Student: The target is a Streptomyces SsgA family sporulation/cell division regulator: MRNLRQPAVVACRMLVRLLFDDEWIQPVSADLIYDSTDPYAVCMAFHAAGDSVVCWVFARDLLIGGRSRCTGEGDIRVWPSARGGLNEVCVQLRPGGEAERVVLVASARSVEAFLHRTLEAVPAGTETGHLDLDDLADQLLNRPGWPHG

The starting minibinder is: NAEERLFRLLGISSSEAMFLIRYLRQVAHVLRHVLRKIKEERDDSDDDDDDDEDSEIYERVKELIEFYKERIEELAEEVEEEEEEEEQ

The predicted pose of the binder on its target:
């Protein structure tokens, strides 16, 4: 009722473990971000020195389904895992295409909490009513790391 | 160190062209997902007479996907041309 067309931003900071080059890297902080004006997408953001932010964008449904089965398209795959009695969600990124990959591991509890809040804002199946293609194009031009020259 | 290589790979230090190619691929995959969801909703509808609004959104999303695919191809060609010139 009260939030049907109102913009909403959900952000959840979580600690993720990274597997890169067959080595576990010390855990890093990442943000999962959902903006209801781009209702099908989530962003996983990594912060670099100097206030730079790099965001990786993928469909919310990959994360939703990836809690229970392997999902993926293109450079992103998501699947569930259990370790030491704790449920986890794994996200594989392939920034160079086939050559190199990074696996991020987050607690399923943190991912569930994030997704729950996004689904409160925009329930599954209602995303089209929040979609603004002109605004989406403008957001793409203004994302961090977008080249200007 | 591995952490620095990792952040470079994730796009913090990528060349502008390579970063943009990766980012546009991500966006295109999300938009293809949008098309599938819109198409599934149309196929589940008993009302075949009236989906003009959904058809308009469907066509707008298809146009946006094609725009990004063309831009990706242009950037990839630019990268290949630069690599060939450096080898000469």
């Amino acid at each position: 009722m009260r939030n049907l067309r109102q913009p909403a931003v959900v952000a959840c900071r979580m600690l993720v473990r990274l597997l890169f080059d067959d080595e576990w890297i010390q855990p890093v902080s990442a943000d999962l971000i959902y903006d209801s004006t781009d209702p099908y997408a989530v962003c996983m953001a990594f912060h670099a020195a100097g206030d730079s932010v790099v965001c990786w964008v993928f469909a919310r449904d990959l994360l939703i389904g990836g809690r229970s089965r392997c999902t993926g398209e293109g450079d992103i795959r998501v699947w569930p895992s259990a370790r030491g009695g704790l449920n986890e969600v794994c996200v594989q990124l392939r920034p160079g295409g086939e050559a190199e990959r990074v696996v991020l591991v987050a607690s399923a509890r943190s991912v569930e909490a994030f997704l729950h809040r996004t689904l409160e804002a925009v329930p599954a199946g209602t995303e089209t009513g929040h979609l603004d293609l002109d605004d989406l194009a403008d957001q793409l031009l203004n994302r961090p790391g977008w080249p200007h020259g | 160190n591995a952490e620095e290589r990792l952040f470079r790979l994730l796009g913090i230090s990528s060349s502008e062209a390579m970063f943009l190619i990766r980012y546009l691929r991500q966006v295109a995959h999300v938009l293809r997902h949008v098309l599938r969801k819109i198409k599934e909703e149309r196929d589940d509808s008993d009302d075949d007479d009236d989906d003009d609004e959904d058809s308009e959104i469907y066509e707008r999303v298809k146009e946006l996907i094609e725009f990004y695919k063309e831009r990706i191809e242009e950037l990839a060609e630019e990268v290949e041309e630069e690599e060939e010139e450096e080898e000469q």

Tutor: Every structure and outcome here is a computed prediction, not a measurement.

Student: Does V34->P/K37->L/E41->D reduce predicted binding?

Tutor: Yes, sharply, so the starting design stays our reference. In its second helix, V34 rests against target Y40, K37 forms a salt bridge with target D61, and E41 grazes target G125. The variant has no reliable pose. Proline may distort the helix, and leucine cannot pair with an acid, but the swaps aren't tested separately.

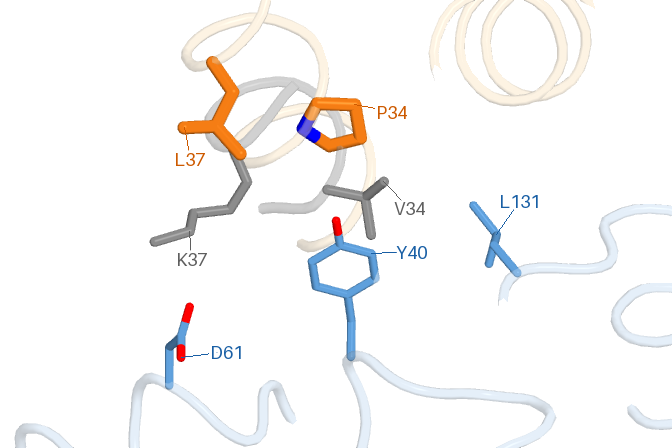
K37->L and V34->P, overlaid on the earlier pose near target Y40, D61 and L131, with old side chains gray, new ones orange and target residues blue. Here and below, any dashes link polar atoms that lie close in one sampled model; the discussion ignores those that don't recur across predictions.

Student: Should I prioritize V27->Q when choosing binders to make?

Tutor: Yes, predicted binding rises greatly, and this becomes the reference. V27, in helix 2, has no consistent target contact, while glutamine just reaches the target's D38 and V57. A longer, polar side chain may suit the acidic neighbor, though such light contact hardly explains so large a gain.

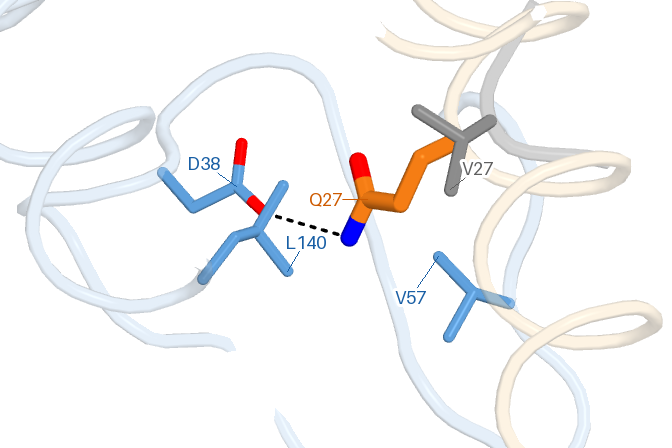
V27->Q near target D38, V57 and L140.

Student: Does E3->M/Q26->S/V30->W undermine what the reference does well?

Tutor: Yes, severely: the prediction no longer settles on a pose. In the reference, E3 of helix 1 touches target I25. In helix 2, Q26 lies against target W56 and hydrogen-bonds to the backbone of target V57, while V30 sits among the target's Y40, A41 and F58. Serine may be too short, or tryptophan too bulky.

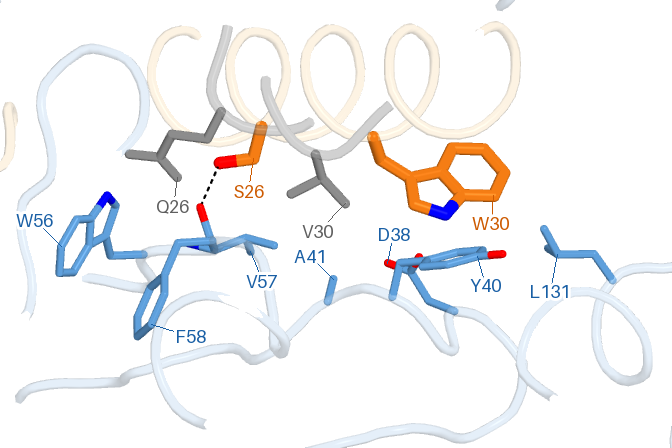
V30->W and Q26->S near target Y40, A41, W56, V57 and F58.

Student: Does V34->A/D54->L weaken the modelled binding?

Tutor: No, it strengthens it, and both swaps carry forward. Alanine still touches target Y40. In helix 3, leucine reaches target T128, where aspartate had no stable contact. Binder E41 also gains a hydrogen bond to that threonine, though binder R5 and K37 each lose a salt bridge. Either swap could account for the gain.

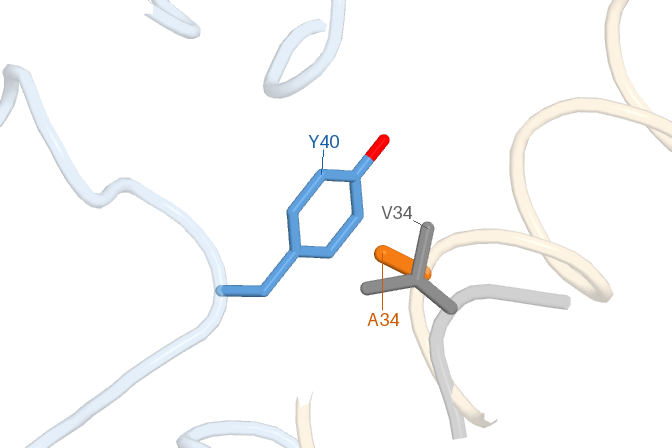
V34->A beside target Y40.

Student: Is L20->F worth prioritizing?

Tutor: Not particularly; predicted binding is about the same, so the reference stands. This helix 2 position trades contact with target W146 for target N142 and R143, apparently an even exchange.

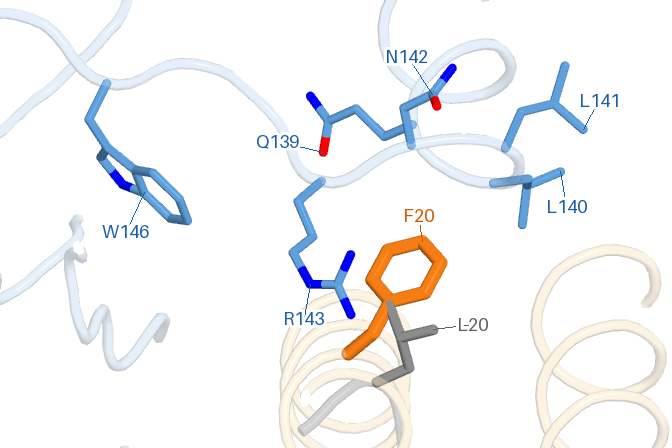
L20->F near target N142, R143 and W146.

Student: Does E41->S undermine the reference?

Tutor: No, it keeps pace in the prediction, without replacing it. The shorter serine loses the hydrogen bond to target T128, which suggests that bond is dispensable.

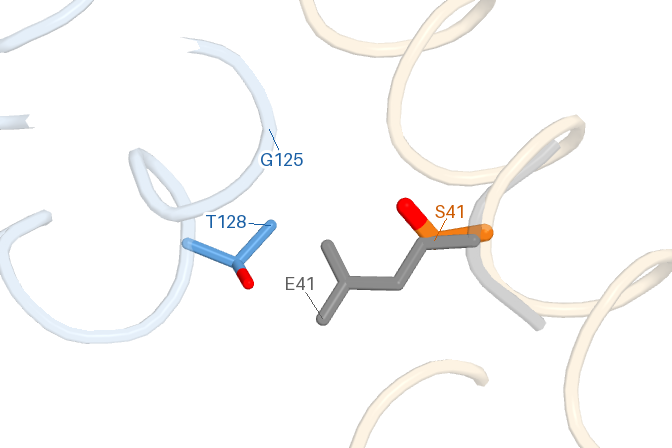
E41->S near target G125 and T128.

Student: Does L6->V/V30->Y reduce expected binding?

Tutor: Yes, so neither swap is kept. L6, in helix 1, nestles among the target's L18, F20 and V102; the smaller valine gives up L18 and picks up I25. Tyrosine at binder position 30 touches more residues and hydrogen-bonds to target D38, but binder R5 loses its salt bridge to target D21. Extra contacts don't guarantee a better fit.

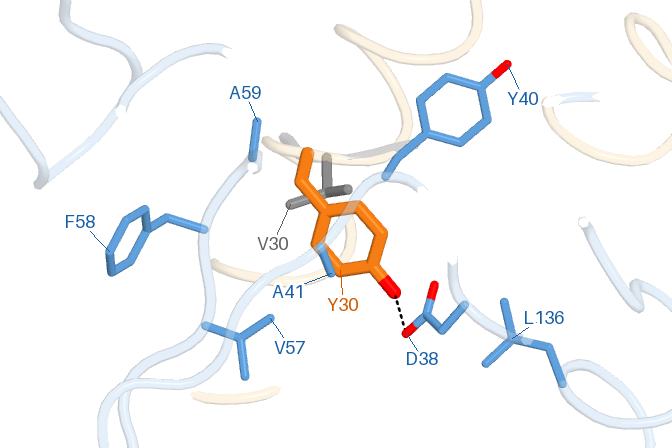
V30->Y among target D38, Y40, A41, V57, F58 and A59.

Student: Should I prioritize L6->W/A34->I?

Tutor: No, set it aside; predicted binding falls. Tryptophan reaches the target's V28 and F46 but leaves V102, and isoleucine adds target L131 alongside Y40. Binder E41 and L54 both lose target T128. The added bulk may shift how the helices sit.

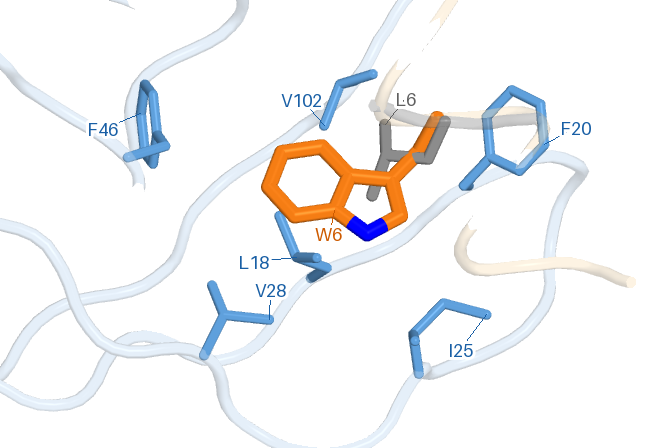
L6->W among target L18, F20, V28, F46 and V102.

Student: Does F7->R/A17->L/L20->R undermine the reference?

Tutor: No, the modelled result is similar, and the reference stays. In helix 1, F7 lies against the target's V28 and A48, whereas arginine only brushes A48 and S52. Binder position 17 has no lasting target contact either way, and R20 moves from target W146 to P144. These positions seem tolerant.

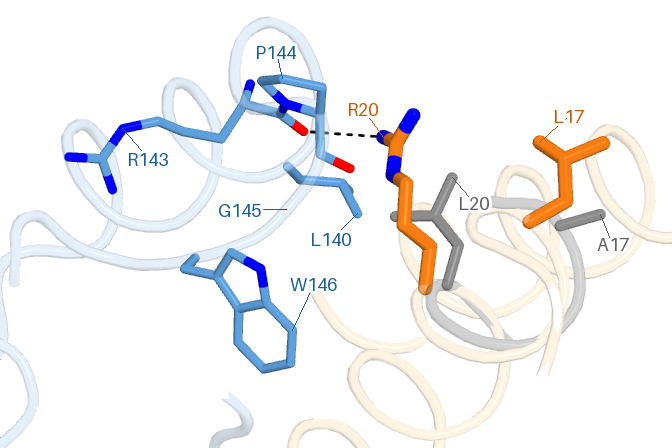
L20->R and A17->L near target R143, P144 and W146.

Student: Does L6->I/F19->Y/F67->A reduce predicted binding?

Tutor: No, it increases it, making this the reference. Isoleucine keeps leucine's hydrophobic partners and adds target I25. In helix 2, F19 touches the target's W146 and H148, while tyrosine lies against target V54 and hydrogen-bonds to the backbone of target C55, as binder R22 now does too. In helix 3, A67 grazes target L140, where phenylalanine had no regular contact. Tyrosine's hydroxyl plausibly helps anchor the strand, but the three swaps share the credit.

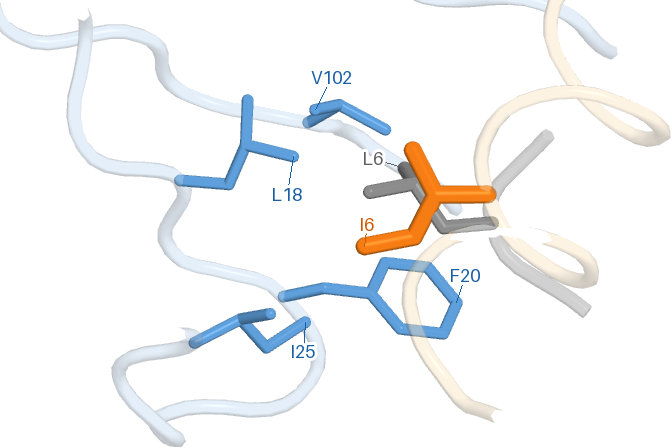
L6->I among target L18, F20, I25 and V102.

Student: Should I put S15->D/A67->P high on my list?

Tutor: No, expected binding drops, so we leave it. Binder position 15, in a loop, stays clear of the target with either residue. Proline presses closer to target L140 but may disturb helix 3. Binder I6 also loses the target's F20 and V102.

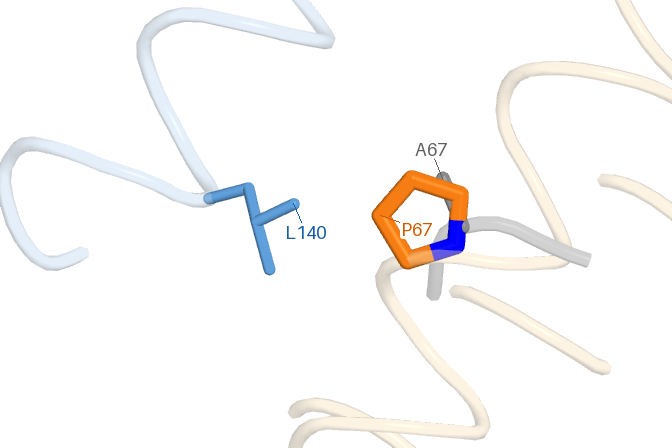
A67->P beside target L140.

Student: Does L9->A/I12->F/E53->R undermine the reference?

Tutor: No, it is predicted to keep pace, so the reference remains. In helix 1, alanine keeps target F20 and trades P95 for V102. In the following loop, I12 covers the target's A48, S52, V53 and V54, and phenylalanine adds F46 and H47. In helix 3, R53 newly skims target T128. None of this yields a net gain.

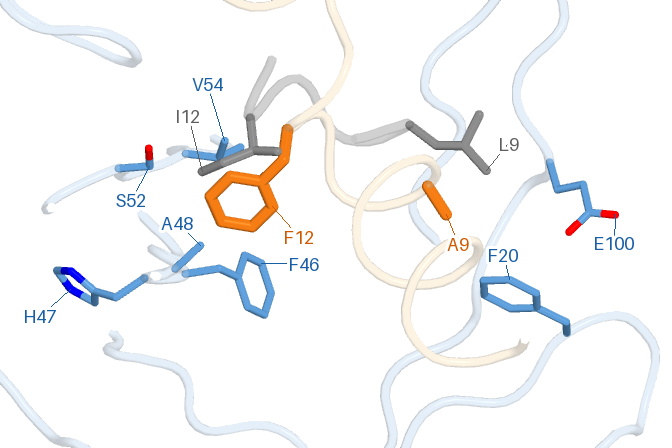
I12->F and L9->A near target F20, F46, H47, A48 and V54.

Student: Does R22->Y/Y68->N reduce modelled binding?

Tutor: Yes, and we drop it. Tyrosine at binder position 22 keeps target W56, but its backbone hydrogen bond moves from target C55 to R94. In helix 3, Y68 rests on target L140 and hydrogen-bonds to target Q139 and the L136 backbone. The shorter asparagine loses both bonds and makes only glancing contact. Either change could be costly.

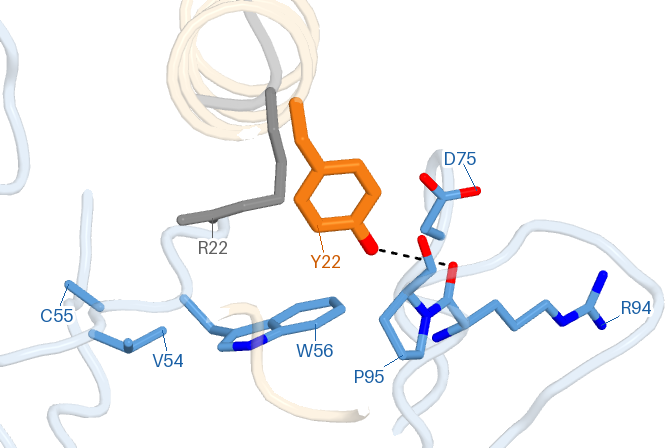
R22->Y near target C55, W56, R94 and P95.

Student: Should I prioritize L9->A/I12->F/L20->F?

Tutor: There's no particular reason to; predicted binding holds, as does the reference. Binder A9 and F12 repeat their earlier contacts, and binder position 20 only skims the target's Q139 and R143, with phenylalanine also brushing L140.

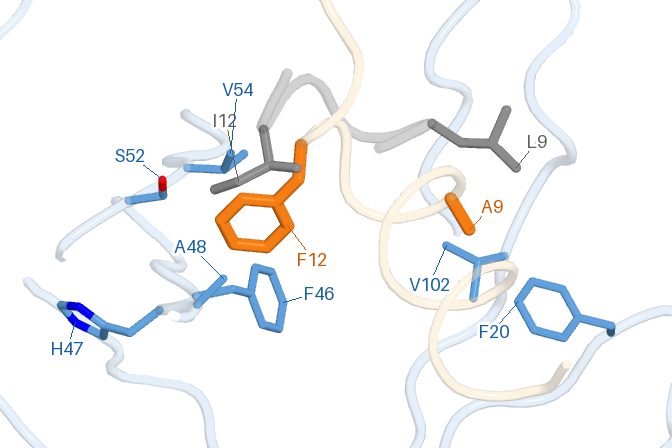
I12->F and L9->A near target F20, F46, A48, V54 and V102.

Student: Does L10->A/H29->S undermine the reference?

Tutor: Yes, it fares worse in the prediction and isn't kept. L10, in helix 1, fits against the target's F46, W56 and L93. Alanine touches target V54 and W56, but loses F46, L93 and a backbone hydrogen bond with W56. In helix 2, H29 lies on the target's E73 and G74, while serine scarcely reaches E73. Both swaps probably leave space unfilled.

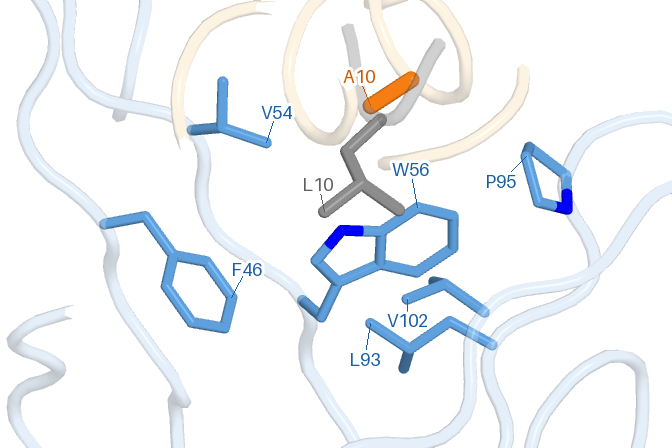
L10->A near target F46, V54, W56 and L93.

Student: Does R22->E/A67->G/R71->K reduce expected binding?

Tutor: Yes, so the reference stays. Glutamate leaves the target's C55 and W56, bonds to its G96 backbone, and sits near its D75, where like charges may repel. In helix 3, lysine loses R71's packing and backbone hydrogen bond with target L140. Glycine still grazes that leucine but could loosen the helix.

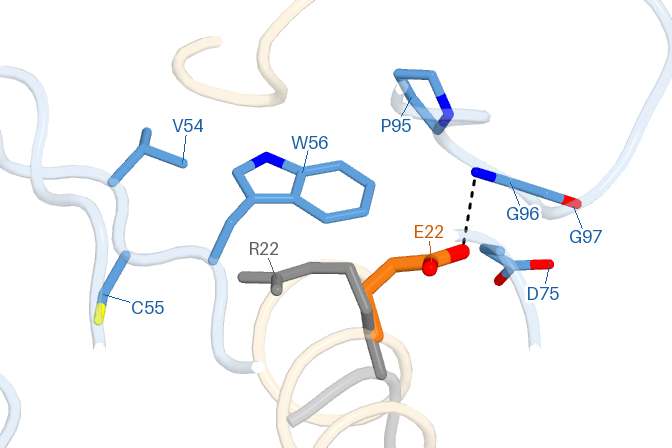
R22->E near target C55, W56, D75 and G96.

Student: Should I prioritize I12->F alone?

Tutor: Not especially; predicted binding is essentially unchanged, and we keep isoleucine. The ring again adds the target's F46 and H47, but binder E3, I6 and L10 lose target V28, V102 and W56, respectively. The gains and losses may cancel.

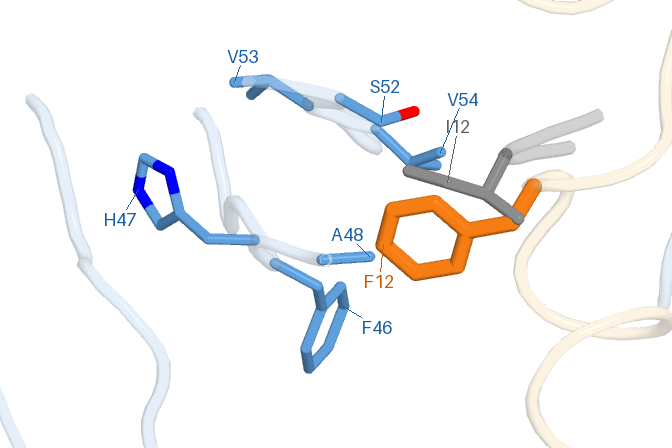
I12->F beside target F46, H47, A48, S52, V53 and V54.

Student: Does A2->L/Y23->F undermine the reference?

Tutor: No, it is predicted to stay level, without displacing it. At the start of helix 1, leucine adds target F20 to alanine's contact with I25. In helix 2, phenylalanine retains the target's V57 and P144 and adds Q139, so binder Y23's hydroxyl seems unnecessary.

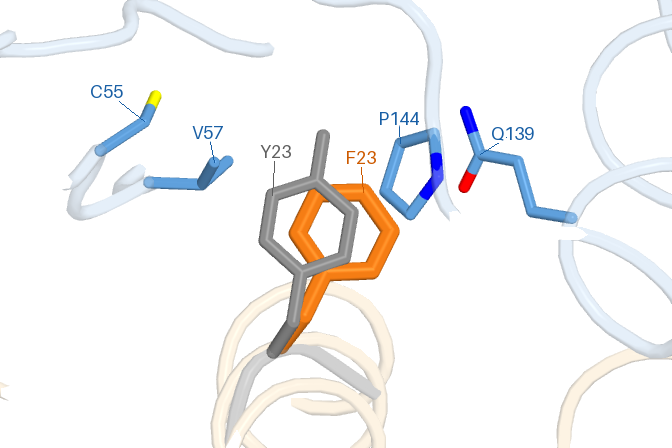
Y23->F near target V57, Q139 and P144.

Student: Does L9->H/G11->Y reduce predicted binding?

Tutor: Yes, so it isn't adopted. Histidine keeps target F20 but loses P95, and tyrosine leans on target V54, which the loop glycine only brushed. Alanine was tolerated at binder position 9 despite also losing P95, so histidine's polarity or the loss of a flexible glycine is a likelier cause.

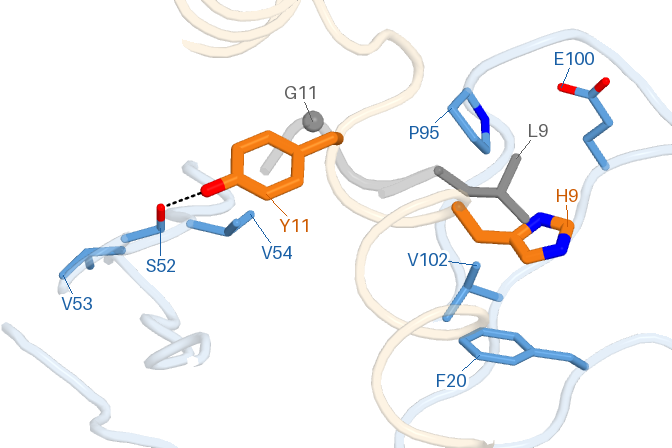
L9->H and G11->Y near target F20, V54 and P95.

Student: Which design comes out best overall?

Tutor: The one carrying L6->I/F19->Y/V27->Q/V34->A/D54->L/F67->A, predicted to bind far better than the start, with a confidently modelled interface: NAEERIFRLLGISSSEAMYLIRYLRQQAHVLRHALRKIKEERDDSDDDDDDDELSEIYERVKELIEAYKERIEELAEEVEEEEEEEEQ

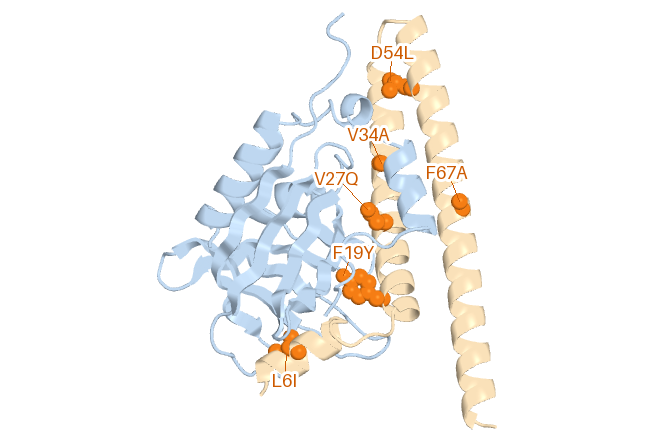
The final complex, with the target pale blue, the binder pale orange and side chains changed from the start as orange spheres.

Student: What does this target want from a binder?

Tutor: The predictions favor medium-sized hydrophobic residues in helix 1: I6 against the target's L18, F20, I25 and V102, and L10 against its F46, W56 and L93.

In helix 2, they favor side chains that hydrogen-bond to the backbone of the target's C55 and V57, namely Y19, R22 and Q26. Binder Q27, the one swap that helps on its own, ends up bonded to the target's D38 and Q139. Compact V30 and A34 suit target Y40, while H33, R36 and K37 face the acidic target residues D61 and E73. In helix 3, Y68 and R71 are long enough to hold the region around target L140.

Binder positions 12, 20 and 41 tolerate the alternatives tried. Though the evidence comes from combined swaps, the predictions disfavor prolines within helices, large rings at 6 or 30, an acid at 22, and shortening L10, Q26, H29 or Y68.